# Side-chain substitutions in a minibinder against a bacterial DUF6362 domain-containing protein

Target, a bacterial DUF6362 domain-containing protein: MAERHWTTDDVADHFEEAFRTLRKLPAVKARGHFSGWPQVLRSPREIAAMEPEPMRVWPSAAAITRLEQTFDWVLWIEEAERRLVWSRAARVPWKQIAGEMGCDRTTAWRRWQLALTKIAARLNA

Starting binder, 84 residues: QTLTPTTRIRMALLYIIFVIVIYFGSKKGAPAVRILRRVRRGDGSAAEEAAAALAELDELEAMADPEERRIVRRLKRAVREVAQ

A model of the two together, with the target as the first chain:
Amino acid sequence: MAERHWTTDDVADHFEEAFRTLRKLPAVKARGHFSGWPQVLRSPREIAAMEPEPMRVWPSAAAITRLEQTFDWVLWIEEAERRLVWSRAARVPWKQIAGEMGCDRTTAWRRWQLALTKIAARLNA
Amino acid sequence: QTLTPTTRIRMALLYIIFVIVIYFGSKKGAPAVRILRRVRRGDGSAAEEAAAALAELDELEAMADPEERRIVRRLKRAVREVAQ
Repeated sequence: MAERHWTTDDVADHFEEAFRTLRKLPAVKARGHFSGWPQVLRSPREIAAMEPEPMRVWPSAAAITRLEQTFDWVLWIEEAERRLVWSRAARVPWKQIAGEMGCDRTTAWRRWQLALTKIAARLNA
Repeated sequence: QTLTPTTRIRMALLYIIFVIVIYFGSKKGAPAVRILRRVRRGDGSAAEEAAAALAELDELEAMADPEERRIVRRLKRAVREVAQ
């Protein structure tokens, strides 16, 4: 029997921590028109949530490893699901996510749960 | 506190992988996977990691449409700046 069982809550928690680690990485600013690495997520709240805080402490090696693992995980799901998972990791409000997806909040929440379930199922296999 | 050059490039590459994974679809994700695998091995110098990432970004650029190419060129510039 597998020792580790991943729930959808466990997966969501890992993505939330991974997003916090991502915020601590050096901001890479190219001169010119690609000024907004965070703007890839497409919302003002997502952008604000990604903006680096003044930090005196870099992420631990273990935190970096956990971030790398989430990059493996998102490749198991579709592009739209990746955006949804990272938006919730960034704590973008459900109303905003649903509006961007063209659906109600319950639908957005269930699609998010399904994406997490796909990841958890793969981790438990 | 300060980061070593190797750690700094690795952290920058992780952010670049994030951008590729989010912005480019699954059919253009192979370069990000290869960068990630190399970063996870962690056996290269900062210069070697940067050179490998630039090669993968060249491949991504070749597949890219005009808007995507602008993004890739900016990612390449960022890799070069961090590597210096």

Binder helix 1 lies along a largely nonpolar target surface that includes L22, L25, L41, I64, F71 and W86. Helix 2 meets target F71 and L75, while binder R10 and R40 form salt bridges with target E68 and D72, respectively. All structures and binding outcomes here are computed predictions, not measurements.

(1) As a result of S26W, predicted affinity decreases. Binder S26 sits in a loop and only grazes target R82. With tryptophan there, the binder cannot be placed reliably on the target, so no contacts are available to explain the loss. The starting design is retained.

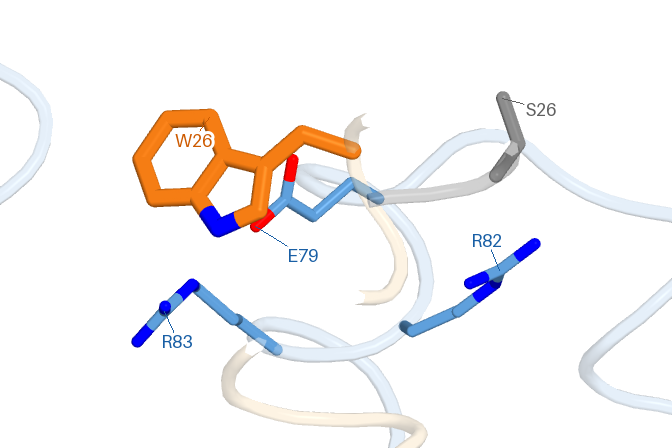
S26W laid onto the earlier design's pose, with the old side chain gray, the new one orange, and target E79, R82 and R83 blue. These views use one predicted model apiece and draw its polar contacts as dashes; the text counts only contacts that most of the models share.

(2) Variant I22Y behaves as an improved binder in the prediction. On helix 1, both residues pack against target W86 and make a backbone hydrogen bond to target R83. Tyrosine exchanges packing on target V40 and L41 for P38 and R83, and its broad ring plausibly suits the proline and arginine surfaces. I22Y is carried forward.

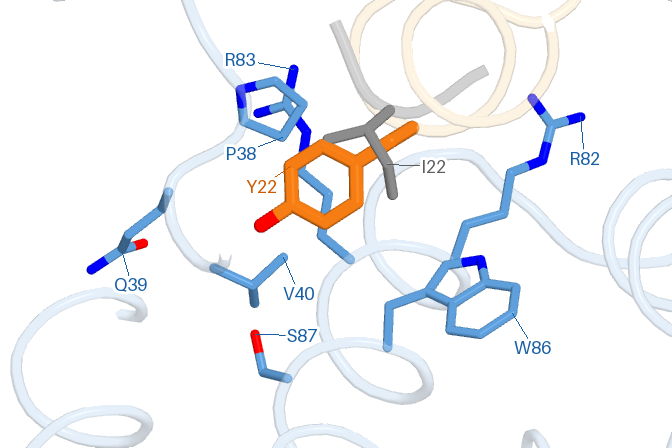
I22Y among target P38, V40, R83 and W86.

(3) L36F, in binder helix 2, weakens predicted binding. Leucine rests on target E68 and F71, whereas phenylalanine keeps E68 but trades F71 for D72. An aromatic ring against acidic residues is probably a poor replacement for nonpolar packing on F71. Leucine stays.

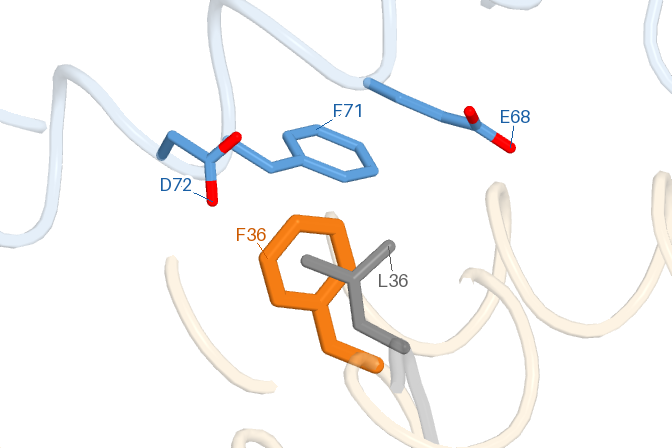
L36F beside target E68, F71 and D72.

(4) Y22F: a worse predicted binder than the best design so far. The ring still meets target P38, R83 and W86 and adds V40, but the backbone hydrogen bond to R83 is lost. The tyrosine hydroxyl has no identified hydrogen-bond partner, so it may help indirectly, by positioning the residue. Tyrosine is kept.

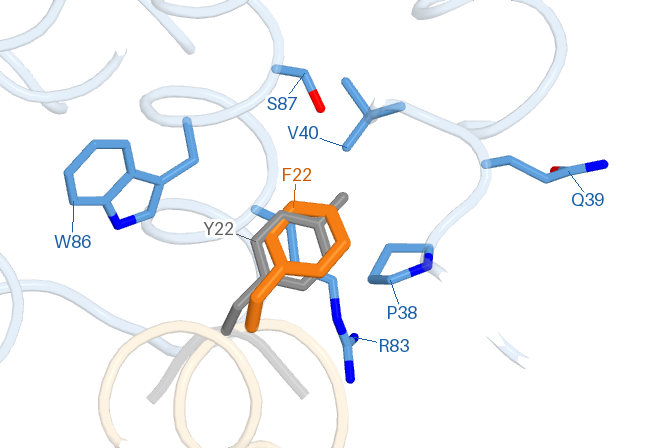
Y22F with target P38, V40, R83 and W86.

(5) Introducing V21L is predicted to raise binding greatly. Valine, on helix 1, touches target V74 and makes a backbone hydrogen bond to target R82. Leucine gives up both and packs against target F71 and W86, while binder F18 gains target F19. The longer side chain likely fills space by these aromatic rings that valine cannot reach. V21L is carried forward.

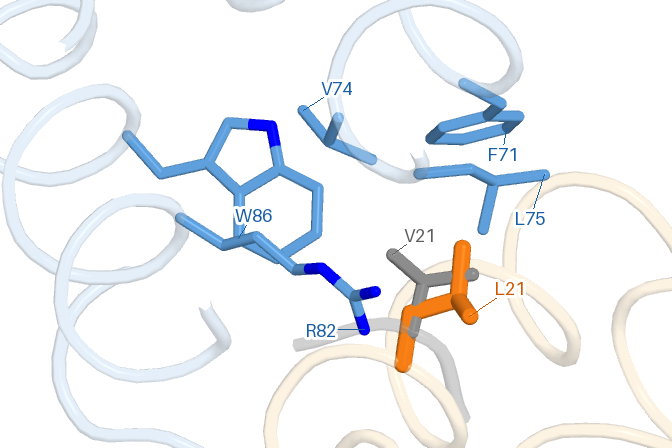
V21L among target F71, V74, L75, R82 and W86.

(6) What I17K produces is far weaker predicted binding. This helix 1 position contacts target F71 before and after, but lysine brings a charge to a nonpolar patch, probably at a high cost in lost hydration. Binder F18 also loses target F19, and binder L36 and R40 stop packing against target E68. Isoleucine stays.

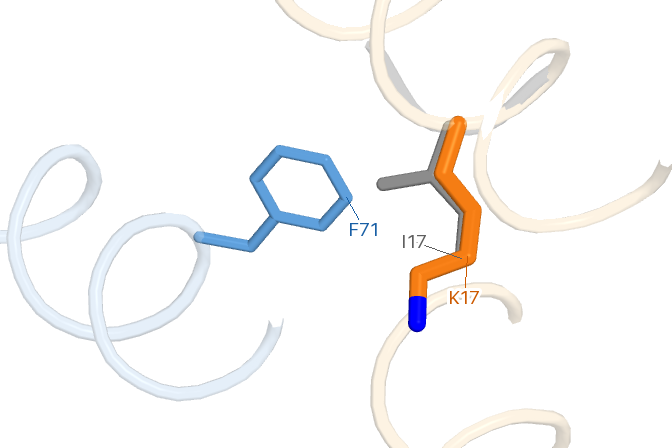
I17K next to target F71.

(7) As a result of Y15Q, predicted affinity increases. Tyrosine, on helix 1, lies against target L25, V28 and L41. Glutamine keeps L25 and V28, replaces L41 with W37, and hydrogen-bonds to the backbone of target P26. Its flexible amide appears well suited to the available backbone of this target loop. The backbone bond from binder position 21 to target R82 also returns. Y15Q is carried forward.

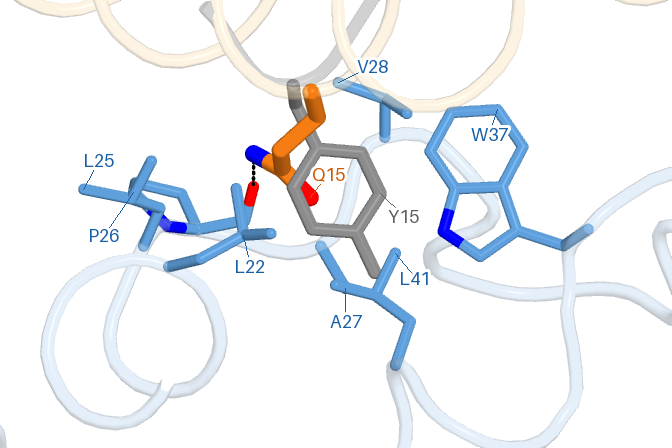
Y15Q with target L25, P26, V28, W37 and L41.

(8) Variant E81R is predicted to bind about as well as the best design so far. Glutamate, on helix 4, has no stable target contact, and arginine only brushes target K29. The position seems too peripheral for a charge reversal to matter, and the substitution is not kept.

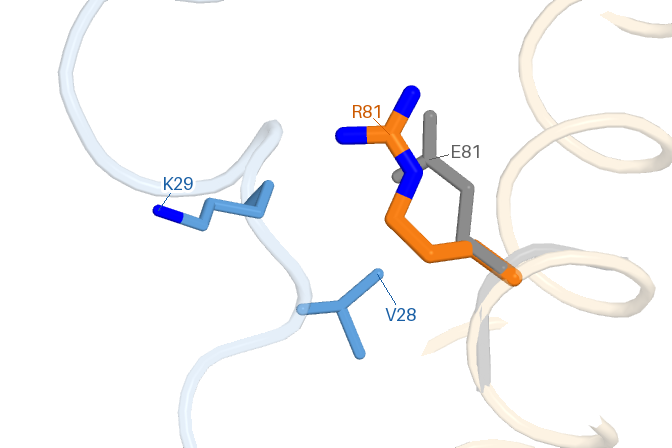
E81R near target V28 and K29.

(9) L3T, in the binder's N-terminal loop, leaves predicted binding essentially as is. Leucine touches target P26 and W58, while the smaller threonine touches only W58. This suggests that its contact with P26 contributes little. Leucine is retained.

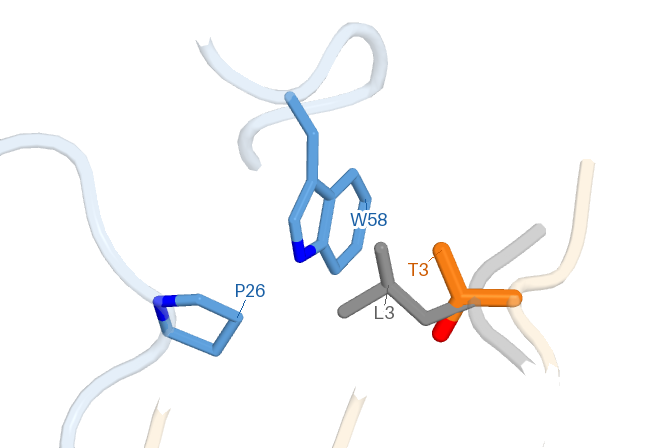
L3T beside target P26 and W58.

(10) L21K: a worse binder in the prediction. Lysine still reaches target F71 and W86, but the backbone bond to target R82 disappears and binder F18 exchanges target F19 for V40. Its methylene chain can mimic some of leucine's packing, yet its charge is probably unwelcome at a nonpolar site close to an arginine. Leucine stays.

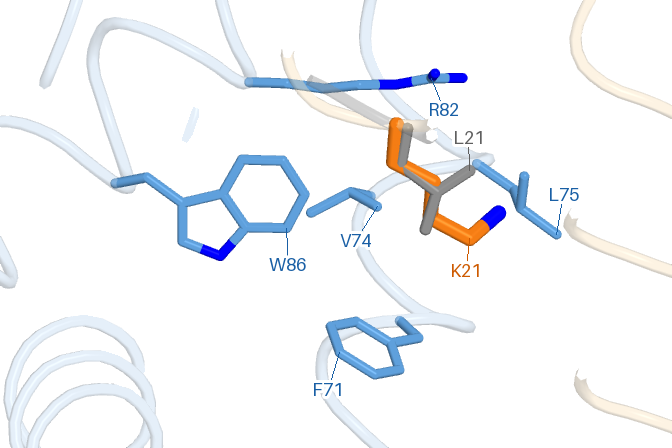
L21K among target F71, V74, L75, R82 and W86.

(11) Introducing V33R is expected to leave binding intact. Both side chains pack from helix 2 against target L75, arginine presumably through its aliphatic stem. New hydrogen bonds, from the binder F24 backbone to target R82 and from binder S26 to target E78, bring no net gain. Valine is kept.

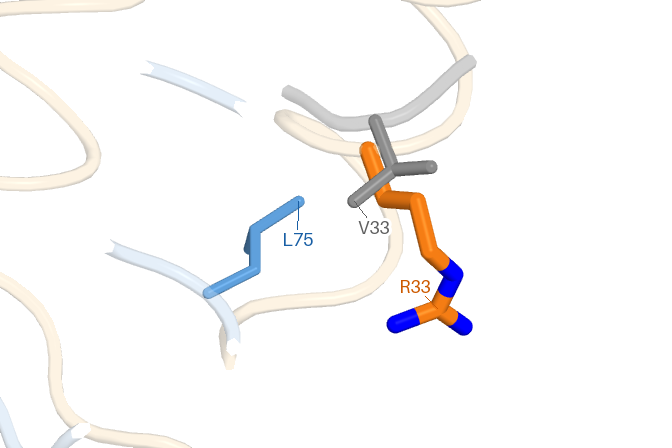
V33R next to target L75.

(12) What M11L produces is essentially unaltered predicted binding. On helix 1, leucine preserves methionine's contacts with target L25 and P26 and adds I64. Either medium-sized nonpolar side chain seems to cover this patch adequately. Methionine remains.

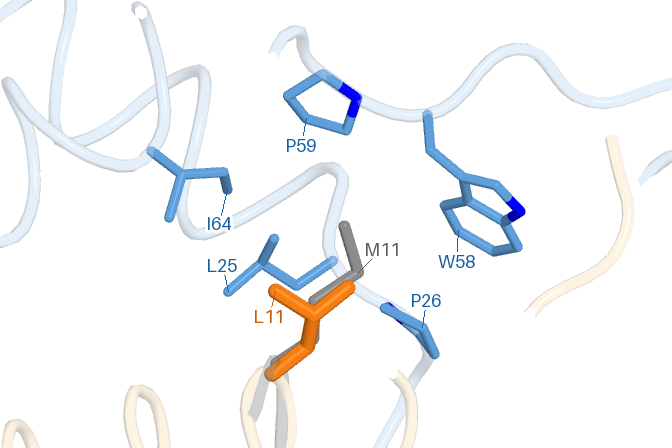
M11L with target L25, P26, W58, P59 and I64.

(13) With L21F, predicted affinity holds. Phenylalanine keeps target F71 and W86 and extends to V74 and L75, but loses the backbone bond to target R82. These changes may offset each other. Together with steps 5 and 10, this suggests that what counts is reaching the aromatic pair with a nonpolar group. Leucine is retained.

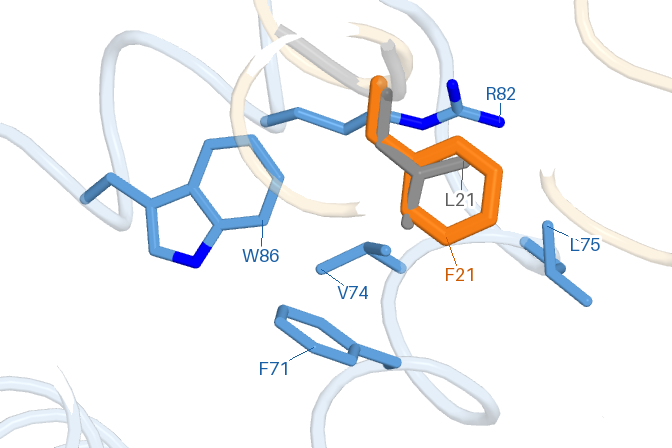
L21F among target F71, V74, L75, R82 and W86.

(14) Variant G25H is computed to be roughly equivalent to the best design so far. In the loop after helix 1, histidine turns glycine's glancing contact with target E79 into packing, while binder L21 loses its backbone bond to target R82. Any benefit at this edge appears small or cancelled out. Glycine stays.

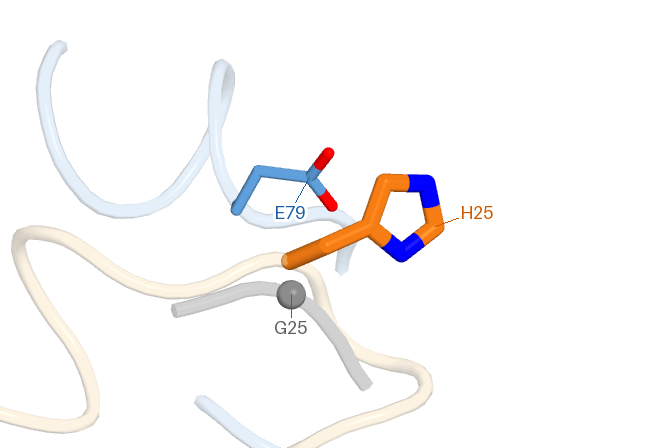
G25H beside target E79.

(15) E81V, in binder helix 4, leaves predicted binding about where it is. Neither residue makes a lasting target contact, which agrees with the tolerance of this position in step 8. Glutamate is retained.

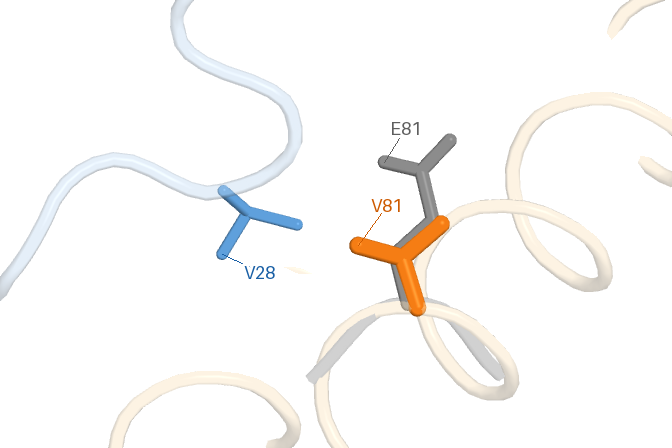
E81V shown with target V28.

(16) V19T: no appreciable change in predicted binding. Threonine has valine's branched shape and keeps the helix 1 contacts with target W37 and P38, which may explain why its hydroxyl is tolerated. Nearby, binder I16 gains target W37 and binder Q15 loses target V28. Valine is kept.

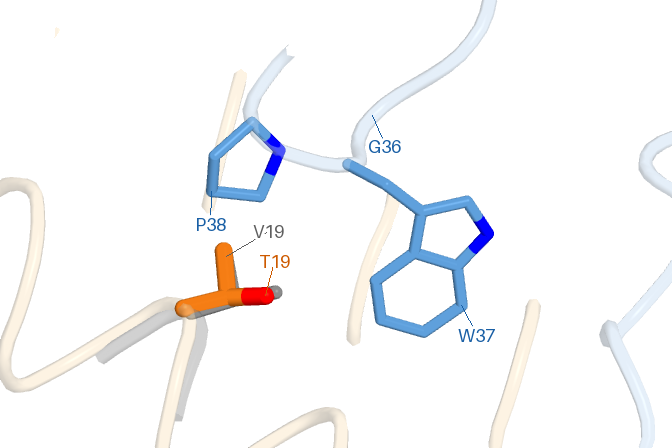
V19T with target G36, W37 and P38.

The best design overall combines I22Y, V21L and Y15Q and is predicted to bind far better than the start, with a confidently modelled interface. Its sequence is: QTLTPTTRIRMALLQIIFVILYYFGSKKGAPAVRILRRVRRGDGSAAEEAAAALAELDELEAMADPEERRIVRRLKRAVREVAQ

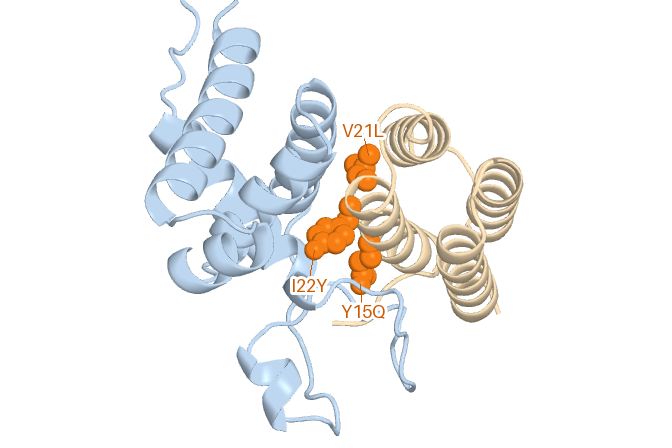
The final complex, with the target pale blue, the binder pale orange, and the side chains from Y15Q, V21L and I22Y as orange spheres.

The predictions favor a binder whose helix 1 presents a nonpolar face to target F71 and W86. Binder position 17 is well served by isoleucine, and position 21 by leucine or phenylalanine, both of which reach farther than valine. Tyrosine is preferred over isoleucine or phenylalanine at position 22, against target P38, R83 and W86. At position 15, glutamine offers a hydrogen bond to the target's loop backbone. Binder L14 and F18 complete the modelled core, and R10 and R40 pair with target E68 and D72, although no step tests these binder residues.

Binder positions 3, 11, 19, 25, 33 and 81 tolerate the substitutions tried, and added contacts there do not improve predicted binding. The predictions disfavor lysine at positions 17 and 21, phenylalanine in place of the leucine that meets target F71 from position 36, and tryptophan at loop position 26.